# Side-chain swaps in a minibinder against IorA

The target is isoquinoline 1-oxidoreductase subunit alpha, IorA.

Target sequence: MAIDIEVNGRIRRVDADPETPLLWVIREELGLTGTKYGCGIAQCGACTVHLDGETRRSCSTPVAAAVGHRVTTIEGLASPTAKAVQQAWIALDVVQCGYCQSGQIMSAVALLERLPRPSDEDIDLAMAGNICRCATYQRIRAAIHVAARQLS

Starting binder sequence: GREEMIEQRKRINVLMDQFDAIAYRLWKKGKSSEIRKRVYAVVDESMDRIFYAKSVEEAKRIVAESVREIEEIVA

The two are predicted to dock like this:
């Protein structure tokens, strides 16, 4: 079935059943492989994208639910907030193995878009759904504060 | 030490990417919504097991086992 979705500011036509997980459409139909399949049951956050600016678990979202909305993946992040977050990640050498980090960045950007000066508690709540096997959590928290200061 | 652990995680990450692509191709072969739900449940469980694997060899075994299981479901 031909489906039109807006991904990273461009309308993309895909031939997929409406029930197809959005994550698979992004990765395998569109070739945007920065979004990762971690657990498939919305527990680890590796699949996090933005849908109309809010975080969404693409592994448990059917592609039909994205129709009429704006999907943003890690490849399409271009806002001043996104740049500040990515620069902070680099400055603090956050990344280890890297698998979780696109989802972490997507969640961090969404947090800072709605709450420019988050407390540690705000960060912990917003980031609770993003698991890292390399235990980069302290660097992530520090990087979010660095990005917030840069934006202010 | 820590560098060996990170390198092991990177190798497991490659296996996860490879399994993801294979799983999607197999999932598409499912002839009914019921079969596709069964396949996705296996994929979910397998990805979790691979994600938490303690070695590259364990991750490889899970991938091979999971592909065979999915192939049987969609056959």
């Amino acid at each position: 079935m031909a489906i039109d979705i807006e991904v990273n500011g461009r309308i993309r036509r895909v031939d997929a059943d409406p029930e197809t997980p959005l994550l698979w459409v992004i990765r395998e139909e569109l070739g945007l492989t920065g979004t990762k399949y971690g657990c498939g049951i919305a527990q680890c956050g590796a699949c996090t994208v933005h849908l109309d600016g809010e975080t969404r678990r693409s592994c448990s979202t059917p592609v039909a639910a994205a129709v009429g909305h704006r999907v943003t993946t890690i490849e399409g992040l271009a806002s001043p907030t996104a740049k500040a977050v990515q620069q902070a990640w680099i400055a603090l050498d956050v990344v280890q193995c890297g698998y979780c980090q696109s989802g972490q960045i997507m969640s961090a950007v969404a947090l800072l878009e709605r709450l420019p000066r988050p407390s540690d508690e705000d960060i912990d709540l917003a980031m609770a759904g993003n698991i890292c096997r390399c235990a980069t959590y302290q660097r992530i928290r520090a990087a979010i504060h660095v990005a917030a200061r840069q934006l202010s | 030490g820590r560098e060996e652990m990170i390198e092991q995680r990177k190798r497991i990450n490659v296996l996860m990417d490879q399994f993801d692509a294979i799983a999607y191709r197999l999932w598409k072969k499912g002839k009914s919504s019921e079969i596709r739900k069964r396949v996705y449940a296996v994929v979910d469980e397998s990805m979790d097991r691979i994600f938490y694997a303690k070695s590259v060899e364990e991750a490889k075994r899970i991938v091979a086992e999971s592909v065979r299981e999915i192939e049987e479901i969609v056959a």

All structures and binding outcomes here are computed predictions, and none has been measured in the laboratory.

## Helix 1 beside target Trp24 and Glu29

In this model, the binder swaps Ala21→Asn + Tyr24→Lys appear to leave it far worse at binding the target. In the starting design, binder Tyr24 rests against target Trp24, Glu28 and Glu29 and hydrogen-bonds to Glu29, while binder Ala21 only grazes Glu28. A lysine might seem suited to these acidic neighbours, yet the variant cannot be placed reliably on the target. Losing the ring is a plausible cause, though the swaps are not separated. The starting design remains the template, the best design so far and the base for the next variant.

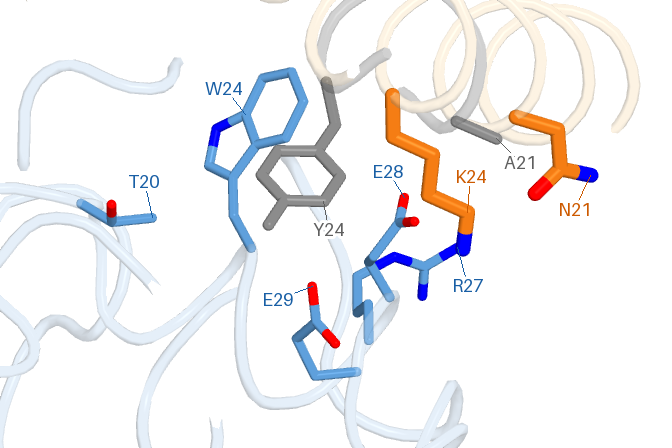
Binder Ala21→Asn + Tyr24→Lys, with old side chains in gray, new ones in orange, and target Trp24, Glu28 and Glu29 among the residues in blue. In every panel, a dashed line is a polar contact in that particular model; the text counts only contacts that most of the models share.

With Tyr24→Leu + Ser33→Lys, the binder is predicted to underperform the template by a wide margin. Binder Ser33, on helix 2, only brushes target Glu19, and again no dependable bound structure emerges. Leucine is hydrophobic but offers neither tyrosine's flat face nor its hydroxyl. Both variants remove binder Tyr24, which points to that residue without proving it responsible.

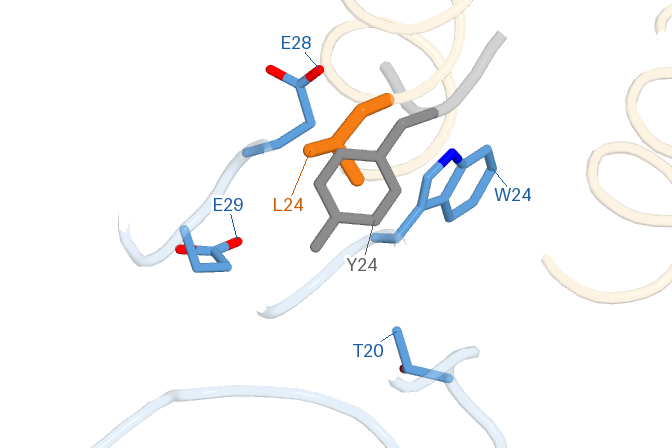
Binder Tyr24→Leu beside target Thr20, Trp24, Glu28 and Glu29.

## Around target Cys97 and Tyr37

Applied to this binder, Lys10→Met is predicted to be detrimental to binding. Binder Lys10, on helix 1, lies against target Cys97, which methionine hardly reaches. Binder Ile6 also loses touch with target Gln96, while binder Arg2 moves its hydrogen bond from the target Cys134 backbone to Gln96. Looser packing along this end of the helix may account for the decline.

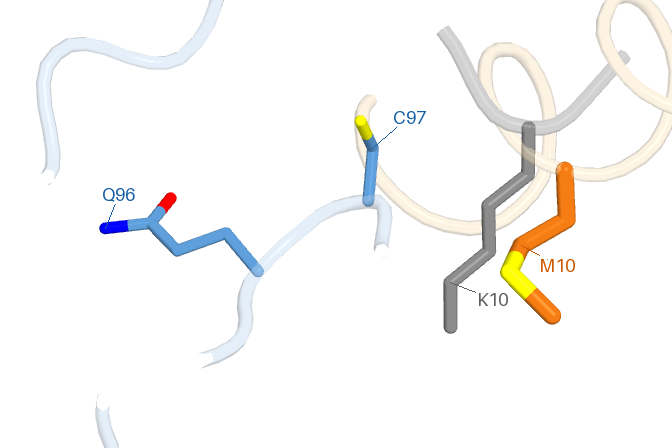
Binder Lys10→Met near target Gln96 and Cys97.

With Asp44→Tyr, modelled binding is essentially unaffected. Binder Asp44, on helix 2, hydrogen-bonds to target Tyr37 and touches Gly40 and Ile41. The tyrosine gives up that bond and lies against target Cys39 and Ile41, so new packing may offset the lost polar contact. A tie leaves the template unchanged.

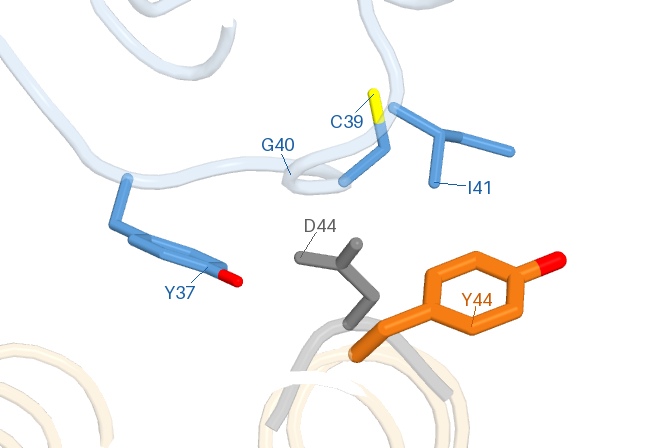
Binder Asp44→Tyr with target Tyr37, Cys39, Gly40 and Ile41.

As a variant of the template, Met47→Leu is expected to be a much weaker binder. Either side chain reaches target Tyr37 from helix 2, but with leucine, binder Val43 loses contact with that ring and binder Trp27 with target Pro21. Branched leucine may fit less easily than slender, flexible methionine, disturbing the packing around it.

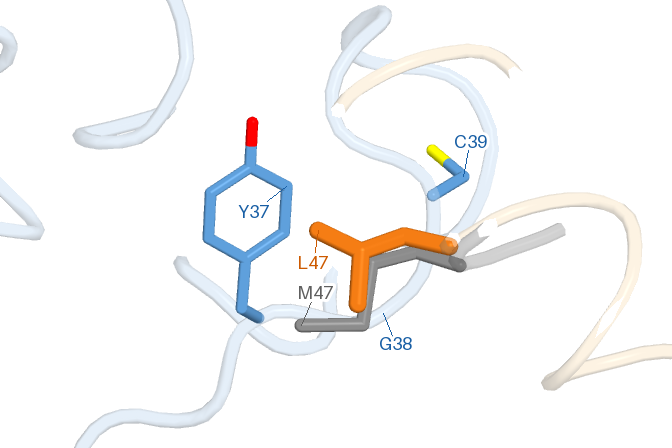
Binder Met47→Leu beside target Tyr37, Gly38 and Cys39.

## The ends of helix 1

In this model, Lys28→Arg appears to leave the binder no better or worse at binding. Both residues form a salt bridge with target Glu29, suggesting that either way of presenting a positive charge will do. The template keeps Lys28.

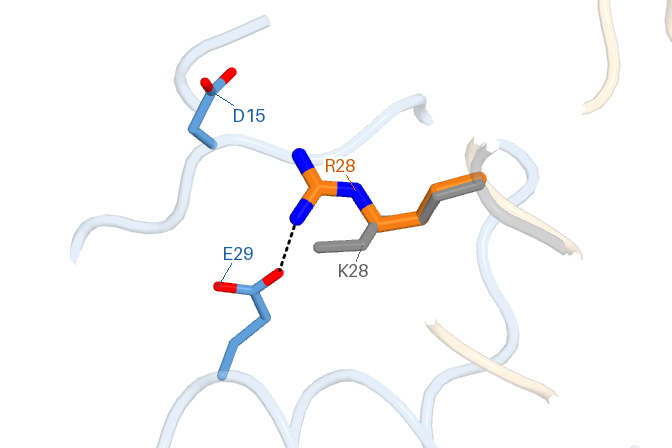
Binder Lys28→Arg with target Asp15 and Glu29.

The Trp27→Val variant is computed to fall far short of the template. Binder Trp27 spreads its broad indole ring over target Glu19, Thr20, Pro21 and Trp24. With valine, the bound arrangement becomes uncertain, probably because so short a side chain cannot cover that surface.

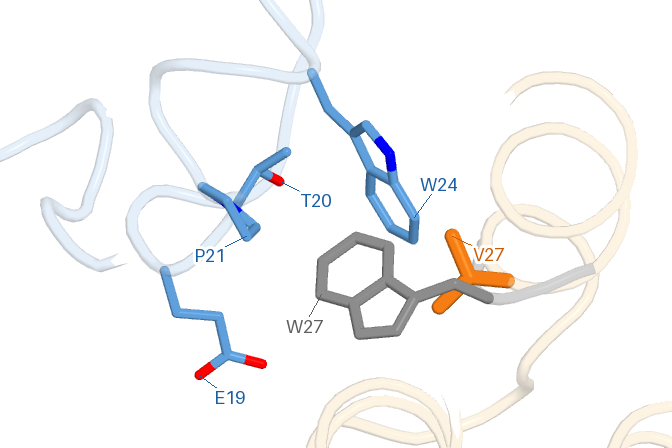
Binder Trp27→Val with target Glu19, Thr20, Pro21 and Trp24.

At the other end of the helix, Arg2→Lys is predicted to be neutral for binding. Binder Arg2 hydrogen-bonds to the backbone of target Cys134, whereas lysine makes no lasting contact with the target. That bond therefore seems dispensable, although the template retains arginine.

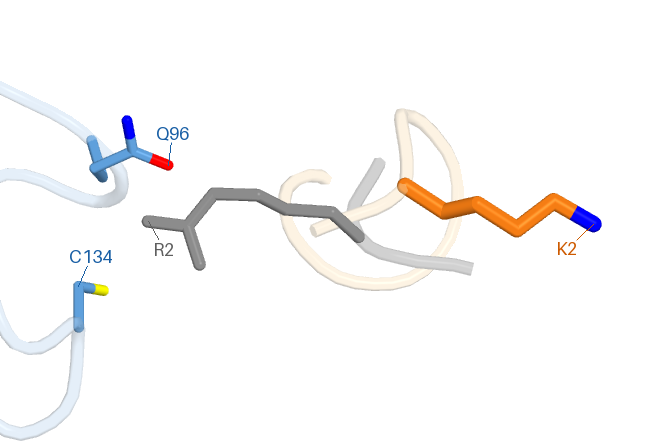
Binder Arg2→Lys near target Gln96 and Cys134.

## Facing target Arg27, Lys36 and Tyr37

With the binder swap Asp17→Asn, predicted binding suffers badly. Binder Asp17, midway along helix 1, forms salt bridges with target Arg27 and Lys36. Asparagine has nearly the same shape but no charge, and it manages only a hydrogen bond to Arg27. Such a close comparison suggests that the charge is what matters.

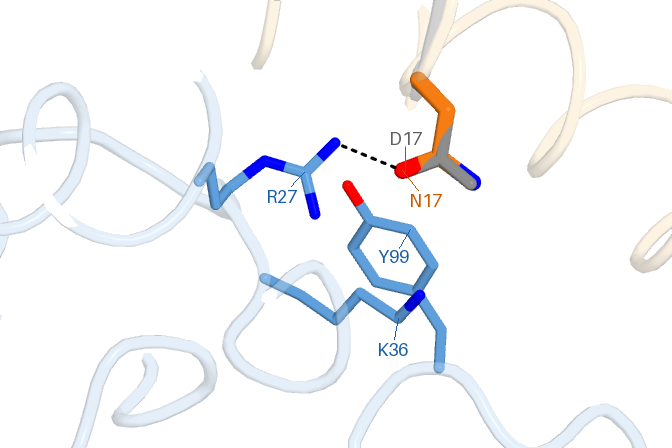
Binder Asp17→Asn facing target Arg27, Lys36 and Tyr99.

The Asp17→Gln variant is modelled as a far weaker binder than the template. The longer amide hydrogen-bonds to target Lys36 and leans on target Tyr99, but the salt bridges are gone. Neutral contacts apparently cannot replace a carboxylate between these basic residues.

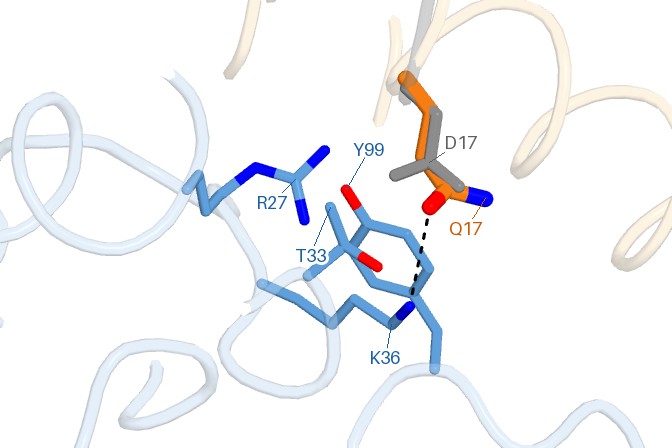
Binder Asp17→Gln with target Arg27, Thr33, Lys36 and Tyr99.

In this model, Val43→Trp appears to leave the binder much worse at binding. Binder Val43, on helix 2, nestles against target Trp24 and Tyr37. The variant yields no trustworthy complex to inspect, but a reasonable inference is that tryptophan is too bulky for the space beside those rings.

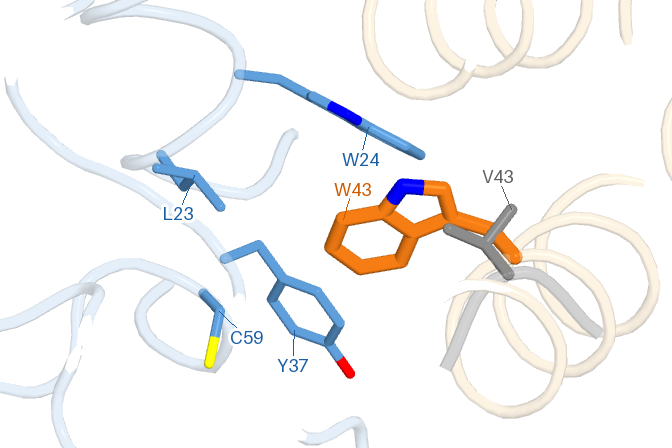
Binder Val43→Trp with target Leu23, Trp24, Tyr37 and Cys59.

Carrying Arg2→Met + Asp17→Ala, the binder is predicted to underperform the template severely. Its position on the target is no longer well defined. Methionine cannot make arginine's side-chain hydrogen bond to target Cys134, and alanine cannot pair with target Arg27 and Lys36. The earlier single swaps make the loss of binder Asp17 the likelier cause, although this variant does not isolate it.

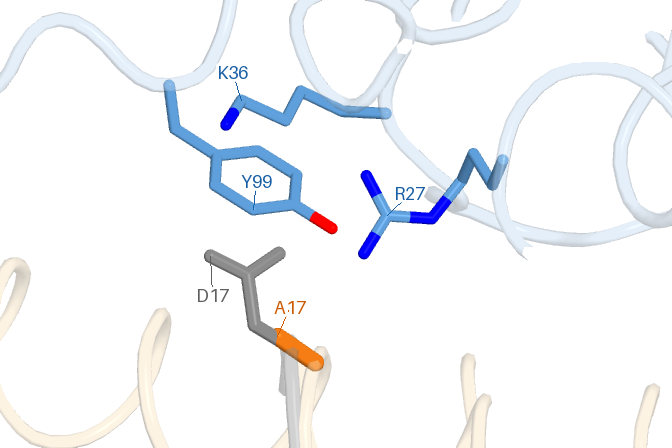
Binder Asp17→Ala facing target Arg27, Lys36 and Tyr99.

## Both helices around target Trp24

Applied to this binder, Asp20→Ser is predicted to be beneficial for binding. Binder Asp20, on helix 1, forms a salt bridge with target Arg27 but also sits close to the negative charge of target Glu28. Serine keeps the hydrogen bond to target Trp24 and the contact with target Tyr37, and adds a backbone hydrogen bond to Trp24. Relief from repulsion, perhaps with a closer fit, seems to outweigh the lost salt bridge. This variant becomes the template.

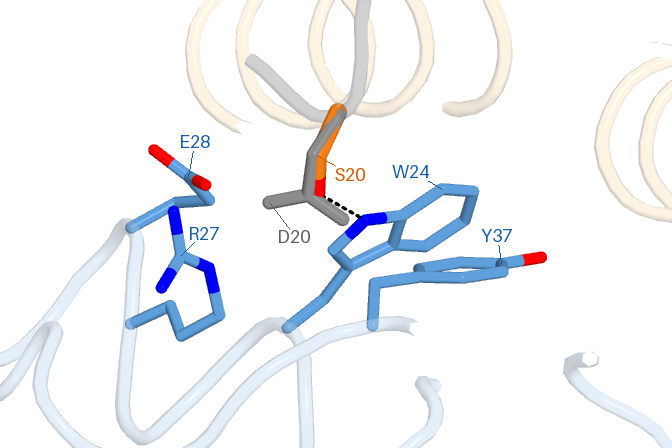
Binder Asp20→Ser among target Trp24, Arg27, Glu28 and Tyr37.

With Tyr40→Phe, computed binding improves. Binder Tyr40, on helix 2, touches target Pro21, Trp24 and Tyr37 and hydrogen-bonds to the target Cys59 backbone. Phenylalanine keeps only the Pro21 and Trp24 contacts, while binder Trp27 gains contact with target Glu19. These changes do not readily explain the gain, though burying the hydroxyl may cost more than its bond repays. Phe40 joins Ser20 in the template.

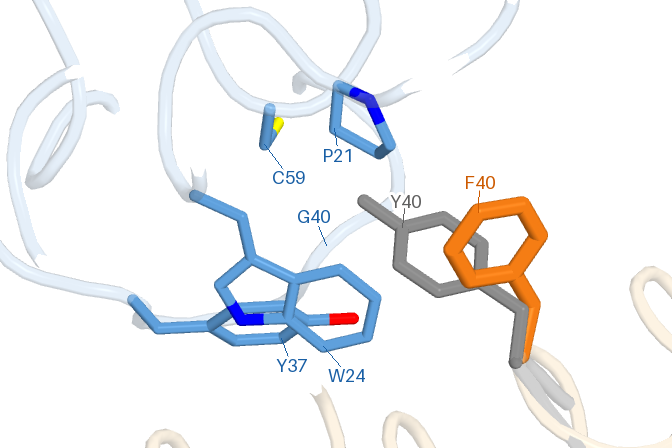
Binder Tyr40→Phe with target Pro21, Trp24, Tyr37 and Cys59.

As a variant of this template, Ser20→Asp + Asp48→Ser is expected to be a far weaker binder. Binder Asp20 regains its salt bridge with target Arg27, along with its closeness to target Glu28. On helix 2, binder Asp48 only skims target Arg133, whereas serine there touches target Cys39. Renewed repulsion fits the earlier result at position 20, but Ser48 may share the blame. Neither swap is kept.

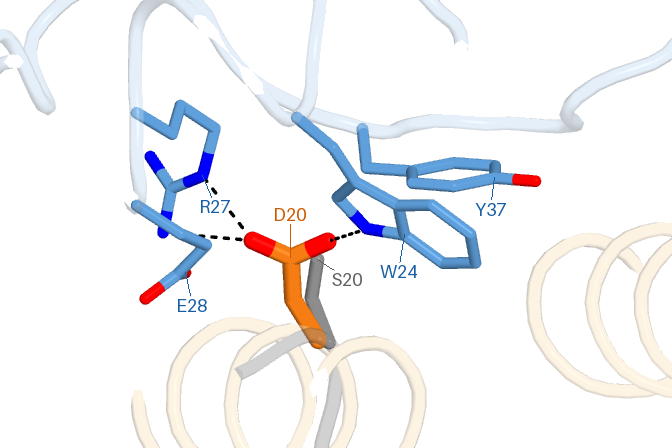
Binder Ser20→Asp among target Trp24, Arg27, Glu28 and Tyr37.

## The target loops at Cys39 and Arg133

In this model, Asp44→Ser + Phe51→Met appears to leave the binder better at binding. Binder position 44 exchanges its hydrogen bond to target Tyr37 for one to the target Cys39 backbone. Further along helix 2, Met51 keeps phenylalanine's contact with target Arg133, adds a backbone hydrogen bond to it and reaches target Gly38. Binder Arg9 also settles against target Arg133 and Cys134. A smaller side chain and a more flexible one may follow these loops more closely, but neither can be credited alone. Both enter the template.

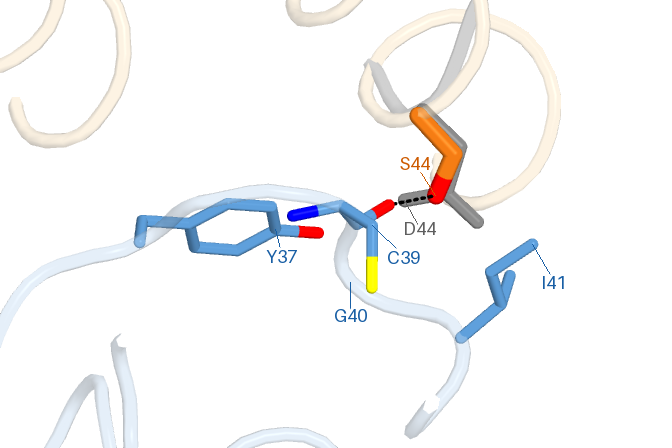
Binder Asp44→Ser with target Tyr37, Cys39, Gly40 and Ile41.

The Arg9→Gln variant is predicted to perform much like the template. Binder Arg9, on helix 1, touches target Cys97, Arg133 and Cys134 and hydrogen-bonds to the Arg133 backbone, at the price of bringing positive charges together. Glutamine retains only packing against Arg133. Lost contacts and reduced repulsion may cancel, and Arg9 stays.

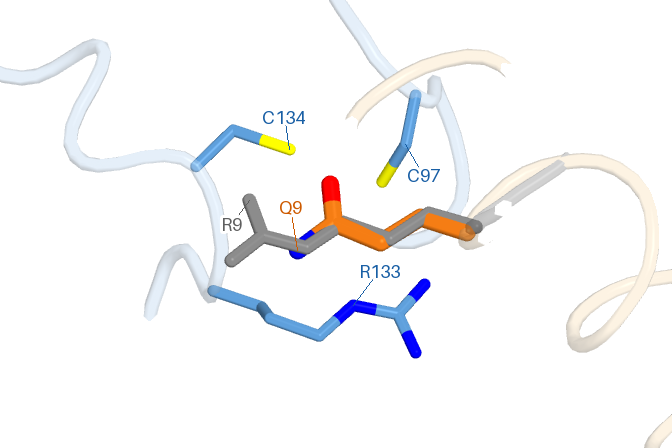
Binder Arg9→Gln near target Cys97, Arg133 and Cys134.

## Helix 1 opposite target Glu28

Applied to the template, Ala21→Lys is predicted to be neutral for binding. Binder Ala21 scarcely meets target Glu28, and lysine lies against it without forming a salt bridge. Nearby, binder Ser20 gains a hydrogen bond to Glu28 but loses contact with target Tyr37. An opposite charge close by seems insufficient for a net gain, and the swap is not carried forward.

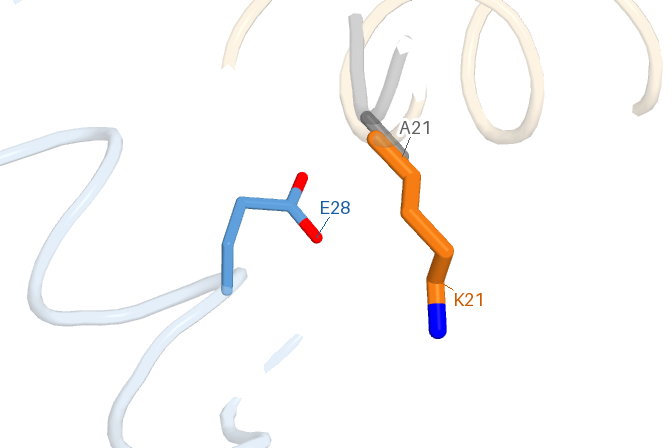
Binder Ala21→Lys beside target Glu28.

## The interface as a whole

The best design carries Asp20→Ser + Tyr40→Phe + Asp44→Ser + Phe51→Met and is predicted to bind far better than the starting design.

Final binder sequence: GREEMIEQRKRINVLMDQFSAIAYRLWKKGKSSEIRKRVFAVVSESMDRIMYAKSVEEAKRIVAESVREIEEIVA

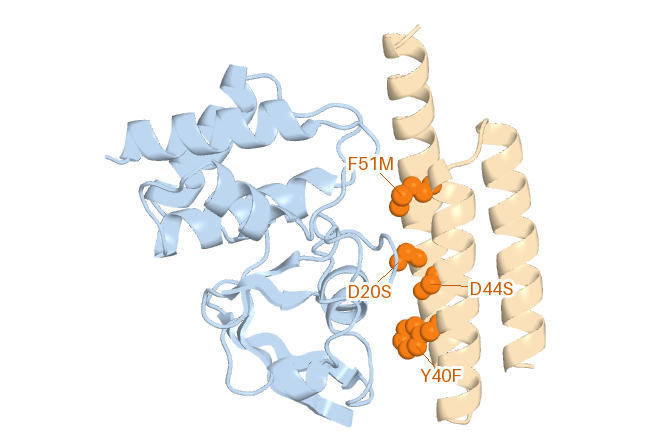
The final complex, with the target in pale blue, the binder in pale orange and the side chains that differ from the start as orange spheres.

The predictions favor a binder that fits closely around target Trp24 and Tyr37. On helix 1, this means large aromatic side chains: Trp27 and, on the evidence of paired swaps, Tyr24. On helix 2, it means phenylalanine rather than tyrosine at 40, compact valine at 43 and flexible methionine at 47. Binder Ser44 and Met51 are favored as a pair against the target loops holding Cys39 and Arg133.

The preferred charge depends on the immediate neighbours. Binder position 17 calls for a negative side chain facing target Arg27 and Lys36, yet one helical turn away, near target Glu28, position 20 does better with small, neutral serine. At binder position 28, lysine and arginine pair with target Glu29 about equally well. Binder Arg36 forms salt bridges with target Asp17 and Glu19, though no variant tests their worth. Binder positions 2, 9 and 21 tolerate the single swaps tried, while position 10 prefers lysine to methionine.

The predictions weigh most heavily against neutralizing binder Asp17, replacing the aromatic rings of helix 1, adding bulk at position 43 and putting leucine at 47, and they discourage returning an acid to position 20.